Engineer: A phenylalanine near the N-terminus of our target, a DUF4258 domain-containing protein from Alphaproteobacteria, sits among several side chains of a nanobody binder.

The target sequence is MTAFRIRFTRHALDAMERRAIPAEWVEKTISAPDAIEPDPAGGGLLRAWRALPEAGGRSLRVVHRHEDPDIVVVVVTVFLDRGRESR

The starting nanobody is EVQLVESGGGLVKPGGSLRLSCAASGFTLKTVLMAWFRQAPGKEREFVSAIYGDEYTSYADSVKGRFTISRDNAKNSLYLQMNSLRAEDTAVYYCARPDIDDLSSYTITFGYWGQGTLVTVSS

Co-folded model of the target and the binder:
Amino acid sequence: MTAFRIRFTRHALDAMERRAIPAEWVEKTISAPDAIEPDPAGGGLLRAWRALPEAGGRSLRVVHRHEDPDIVVVVVTVFLDRGRESR
Amino acid sequence: EVQLVESGGGLVKPGGSLRLSCAASGFTLKTVLMAWFRQAPGKEREFVSAIYGDEYTSYADSVKGRFTISRDNAKNSLYLQMNSLRAEDTAVYYCARPDIDDLSSYTITFGYWGQGTLVTVSS
């Protein structure tokens, strides 16, 4: 009712398992990113980054899109990047 | 502490316009996912609009084409421009921010709310 639902694609779940990325890091990154921009793959996909102290200061990149008014956030993949410097 | 304060509500005739403001304090608004919700008397709170970054927005079907969400990071404020207002838009309007300190898997829960601002659309 006062929440957005999150779905993860199989690919995203696999990436999260391989990299030991808990869903809570993904939620935080989507909710309060340090930066957000369109993903080069297009199709309404967005890239959100957040530097995470829990990840040794690395930035989590979450590729996702938003769907319809019942607001489903679909997480397509995740990466841990060293290179997003906080300014 | 996080605070959100809505303003700009009032009485307006059908077809009229209002601009709602939400002043944020205790955090930098910047790229935080922010949303407007509304609650009509006797109804559950419902989603109106959300913003992610400067140009990434979503809208409930009932308001698409009439309402525009925006933010001004210099003023740390969120806005909702409401045009072509209808009687069914009558509600208390709330701005809201996700709770990132008490996370729950598979949802983004809005945990910070303002007190709301009343919009009445009446002939």

Analyst: All structures and effects here are computed predictions, not measurements, and real binding may differ. Numbering runs sequentially along each chain, without an antibody scheme. Changed residues belong to the binder, and the residues they touch belong to the target. Each trial is compared with the baseline, the best design so far.

Engineer: Should Y56F+Y59W+F110R be avoided? Y56 rests on target P38 and L46, and Y59 grazes P69. F110, in CDR3, lies against F4 and shares a backbone hydrogen bond with T2.

Analyst: Yes, predicted binding drops sharply. No reliable complex emerges, so contacts cannot identify the responsible change.

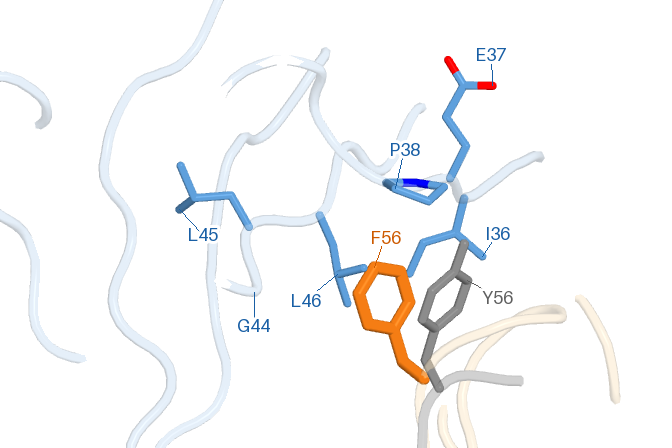
Y56F is overlaid on the earlier pose near target P38 and L46, with the old side chain gray, the new orange and target residues blue. In every panel, a dashed line is a polar contact in that particular model; the discussion ignores those that don't recur across predictions.

Engineer: T109, in CDR3, brushes target T2 and A3. What is the expected effect of T109I?

Analyst: Essentially none. Isoleucine only skims those residues and M1, probably too lightly to matter.

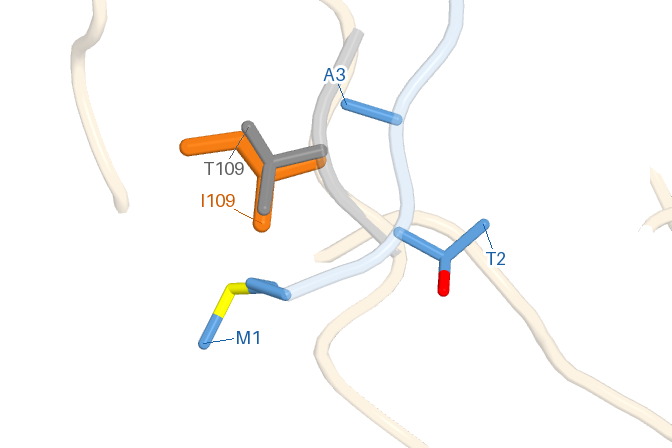
T109I is shown with target M1, T2 and A3.

Engineer: Is T31V+Y56M likely to harm binding? T31, in CDR1, hydrogen-bonds to the backbone of target P33, while Y56, in CDR2, meets P38 and L46.

Analyst: Yes, it is predicted to be harmful. Valine touches P33 without the bond, and methionine adds I36 and E37. Losing the hydrogen bond may matter, but neither change is isolated.

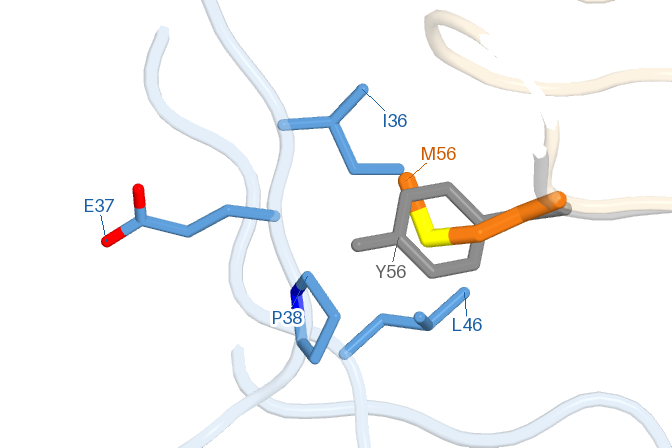
Y56M is shown with target I36, E37, P38 and L46.

Engineer: How would you categorise F110L, which replaces the ring against target F4?

Analyst: Strongly affinity-reducing in the prediction, with no dependable pose. Leucine is hydrophobic too, so the ring's size and flat face probably matter.

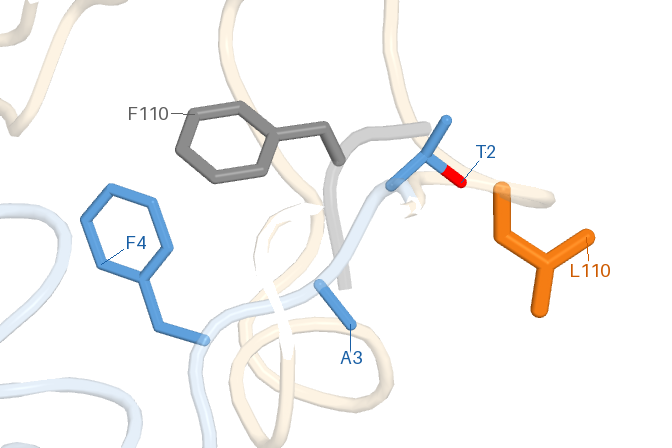
F110L is overlaid on the earlier pose near target T2 and F4.

Engineer: Does I100V+Y106W+I108Y, all in CDR3, raise, lower or preserve binding? I100 touches target A32. Y106 touches F8 and pairs backbones with I6, while I108 touches I6 and I30 and pairs backbones with F4.

Analyst: It greatly lowers predicted binding, leaving the pose uncertain. The larger rings may crowd the paired backbones, though the effects cannot be separated.

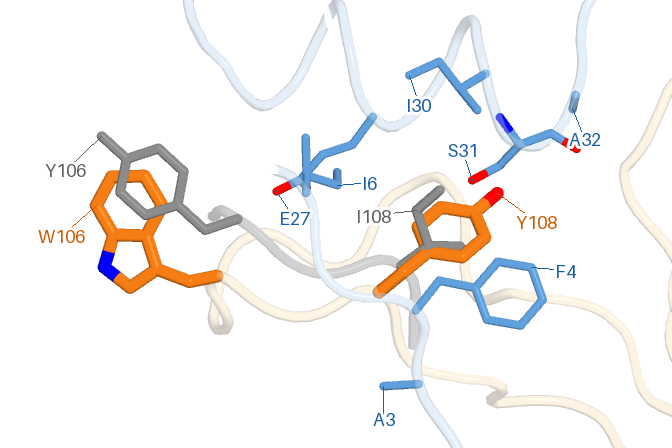
I108Y and Y106W are overlaid on the earlier pose near target F4, I6 and I30.

Engineer: How does binding shift with G53D+S105H+I108W? G53, in CDR2, grazes target I36, S105 makes a backbone hydrogen bond to E27, and I108 sits against I6 and I30.

Analyst: Modelled binding shifts far downward, without a credible complex. Tryptophan may be too bulky here, but either accompanying change could contribute.

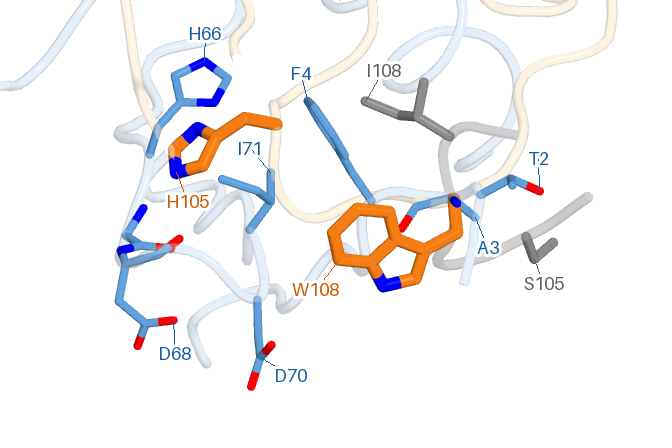
I108W and S105H are overlaid on the earlier pose, with target T2, F4 and H66.

Engineer: Should I100V+I108L be avoided? Again, I100 meets target A32, and I108 meets I6 and I30.

Analyst: Yes, predicted binding falls steeply. Valine moves to K28, leucine adds packing against F4 and E27, and binder L103 loses target E24. Side-chain shape may position this loop, but the contacts don't explain so large a loss.

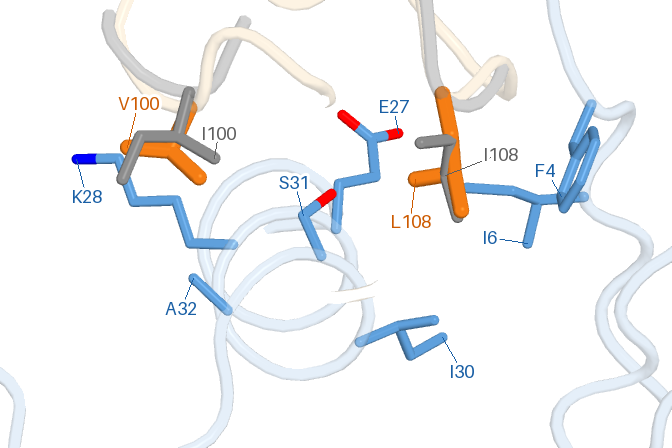
I108L and I100V are shown with target F4, I6, K28 and A32.

Engineer: What should I expect from T31N, given the threonine's hydrogen bond to target P33?

Analyst: It is expected to enhance binding, and becomes the baseline. Asparagine hydrogen-bonds to the backbone of D34 and rests against P33 and I36. Its longer polar side chain probably reaches a better-placed partner.

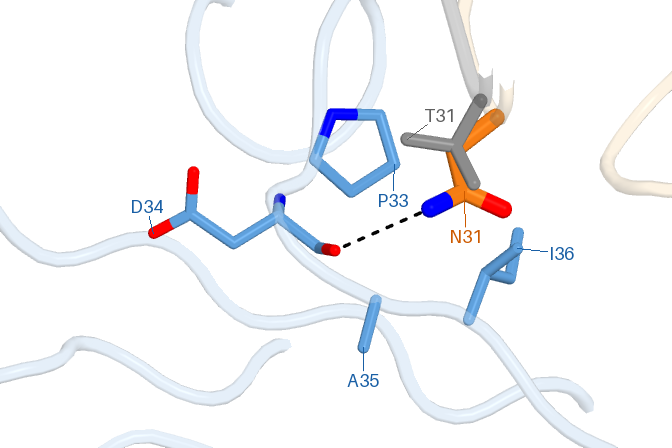
T31N is shown with target P33, D34 and I36.

Engineer: Is Y106F+T109R likely to hurt? Y106 now contacts target F8 and A23, and T109 skims T2, A3 and E27.

Analyst: No, it is predicted to be neutral, and isn't kept. Phenylalanine loses A23 but retains F8 and the backbone bond to I6, while arginine stays peripheral. The tyrosine hydroxyl appears dispensable.

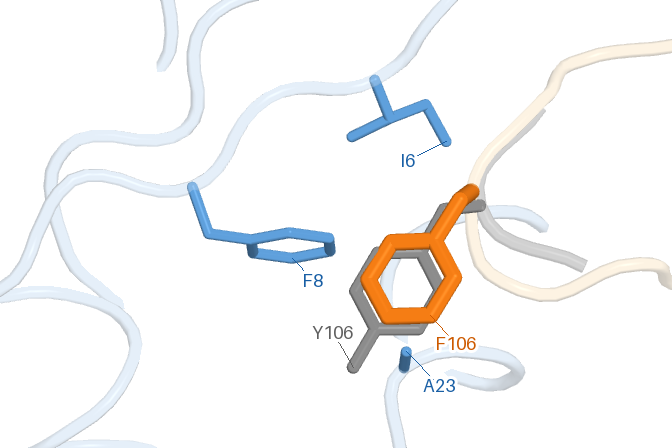
Y106F is shown with target I6, F8 and A23.

Engineer: F110 covers target F4 and pairs backbones with T2. Which category fits F110S?

Analyst: Severely affinity-reducing, as modelled, with no trustworthy pose. Small, polar serine presumably cannot replace the aromatic packing.

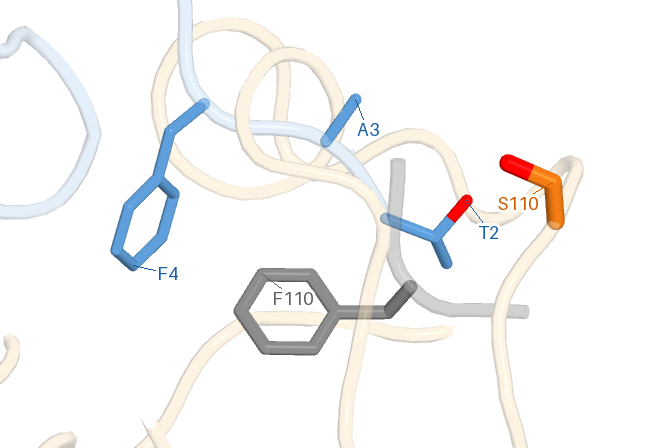
F110S is overlaid on the earlier pose near target T2 and F4.

Engineer: L103, in CDR3, lies along the target helix at E24, E27 and K28. Does L103I raise, lower or preserve binding?

Analyst: It lowers predicted binding. Isoleucine retains only E24, perhaps because branching nearer the backbone fits less well across these residues' nonpolar stems.

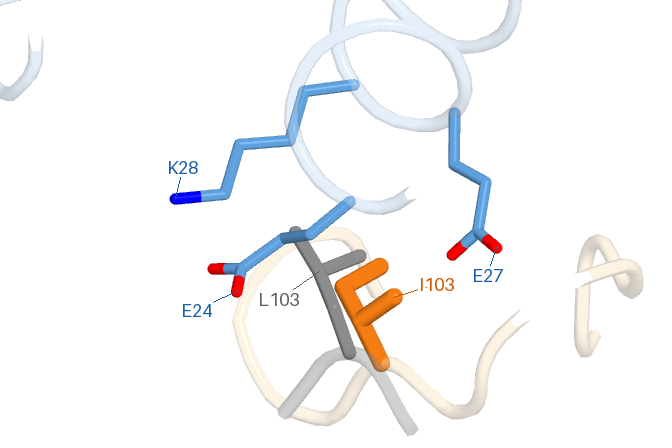
L103I is shown with target E24, E27 and K28.

Engineer: L33, in CDR1, contacts target F4 and S31, pairing backbones with S31. Does L33F shift binding?

Analyst: Downward, in the prediction. The ring adds H66, but binder Y52 loses its F4 contact and a hydrogen bond to H66. The extra bulk may displace neighbours.

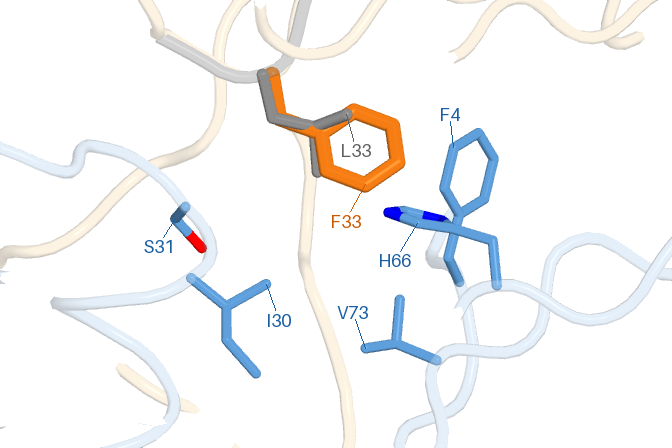
L33F is shown with target F4, S31 and H66.

Engineer: Should L103K+I108V+F110E be avoided? The old residues meet the target helix, I6 and I30, and F4, respectively.

Analyst: Yes, computed binding drops heavily, and no pose is convincing. Losing F110 could suffice, judging from its single changes, though the others may contribute.

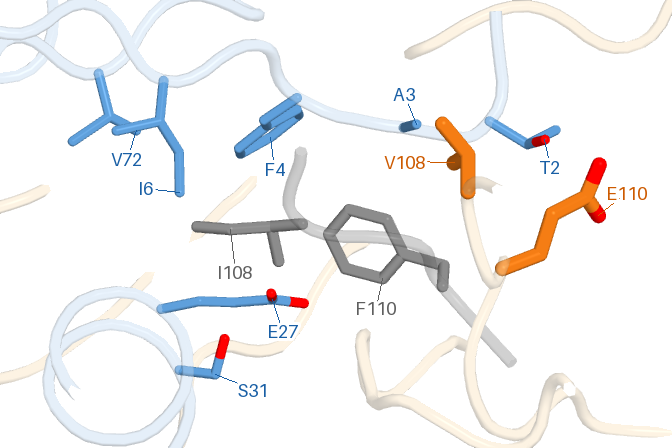
I108V and F110E are overlaid on the earlier pose near target F4 and I6.

Engineer: What is expected of L33S+Y56M? L33 sits against target F4 and S31, and Y56 against P38 and L46.

Analyst: Greatly diminished binding is expected, with no reliable placement. Serine may leave a gap beside F4, but its effect isn't separated from methionine's.

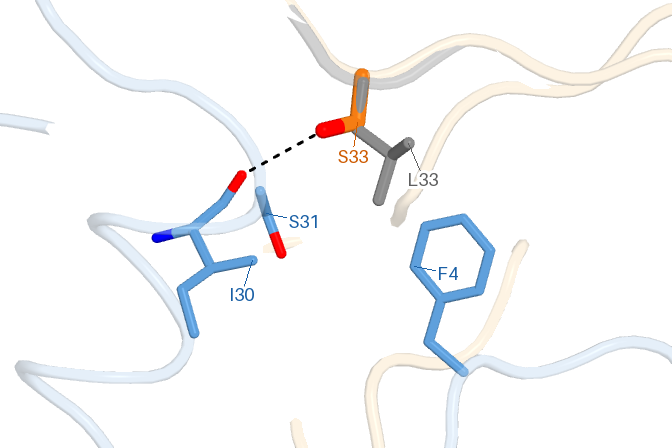
L33S is shown with target F4, I30 and S31.

Engineer: S104, in CDR3, just reaches target E27. Is S104A likely to be harmful?

Analyst: No, predicted binding is about the same, and the baseline stays. Alanine also grazes E27, suggesting the hydroxyl contributes little.

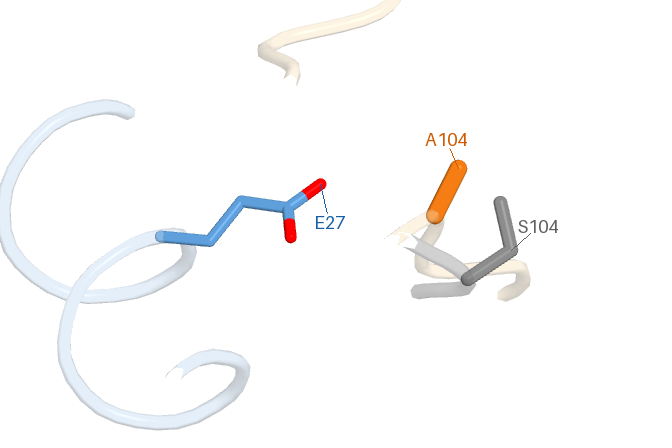
S104A is shown with target E27.

Engineer: How would you classify S58G+S105G? S58, in CDR2, brushes target P69, and S105 now only skims E27.

Analyst: Affinity-enhancing by prediction, so both join the baseline. G105 makes a backbone hydrogen bond to E27, G58 has no consistent contact, and binder Y52 loses its bond to H66. Glycine's flexibility may let CDR3 settle against the helix, but neither change can be credited alone.

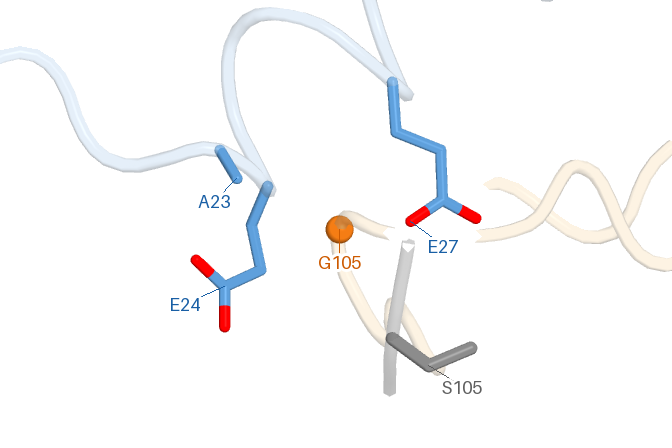
S105G is shown with target A23, E24 and E27.

Engineer: Does Y52L+E55V+I100L raise, lower or preserve binding? In CDR2, Y52 touches target H66 and E55 grazes P38, while in CDR3, I100 meets A32.

Analyst: It raises predicted binding, and all three carry forward. L52 meets P33 and I36, V55 nestles against I36, E37, P38 and L46, and L100 keeps A32. Binder I108 also gains packing on F4. Better coverage of the largely nonpolar patch around I36 plausibly helps, though individual contributions are unknown.

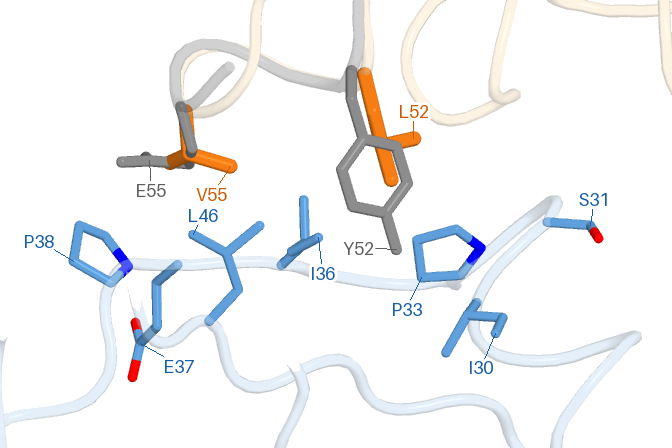
Y52L and E55V are shown with target P33, I36, P38 and L46.

Engineer: How does binding shift with L33W+Y56H+T107V? L33 contacts target F4 and S31. Y56 now touches H66 and hydrogen-bonds to D68, while T107, in CDR3, skims A3 through I6 and E27.

Analyst: Predicted binding shifts far downward. Tryptophan adds H66, histidine bonds to D70 instead of D68, and valine stays marginal. Binder I108 loses its packing on F4. Crowding at position 33 would fit the L33F result, but isn't isolated here.

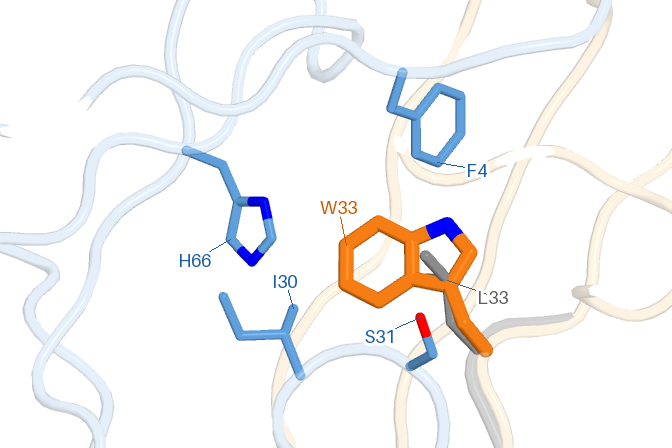
L33W is shown with target F4, S31 and H66.

Engineer: Which design ranks highest overall?

Analyst: The one carrying T31N+Y52L+E55V+S58G+I100L+S105G, with a confidently modelled interface and far better predicted binding than the start.

Its sequence is EVQLVESGGGLVKPGGSLRLSCAASGFTLKNVLMAWFRQAPGKEREFVSAILGDVYTGYADSVKGRFTISRDNAKNSLYLQMNSLRAEDTAVYYCARPDLDDLSGYTITFGYWGQGTLVTVSS

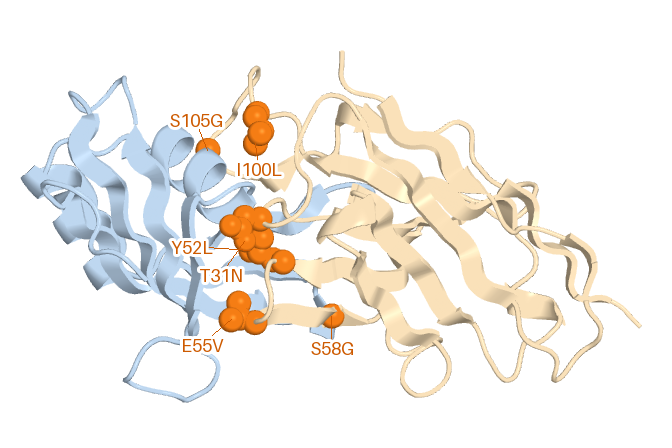
The final complex shows the target in pale blue and the binder in pale orange, with side chains that differ from the start as orange spheres.

Engineer: What does this target want from a binder?

Analyst: The predictions favor a CDR3 whose backbone at 106, 108 and 110 pairs with target I6, F4 and T2. Around target F4, they favor phenylalanine at binder position 110, leucine at 33 and probably isoleucine at 108, which is only changed in combinations. Leucine at 103 suits the target helix, and asparagine at 31 reaches the backbone of target D34.

As groups, they favor glycines at 58 and 105, and aliphatic side chains at 52, 55 and 100 along target A32 to P38. Binder positions 104 and 109 look tolerant. The predictions argue against removing the ring at 110, adding rings at 33 or, less certainly, 108, and assuming that leucine and isoleucine are interchangeable.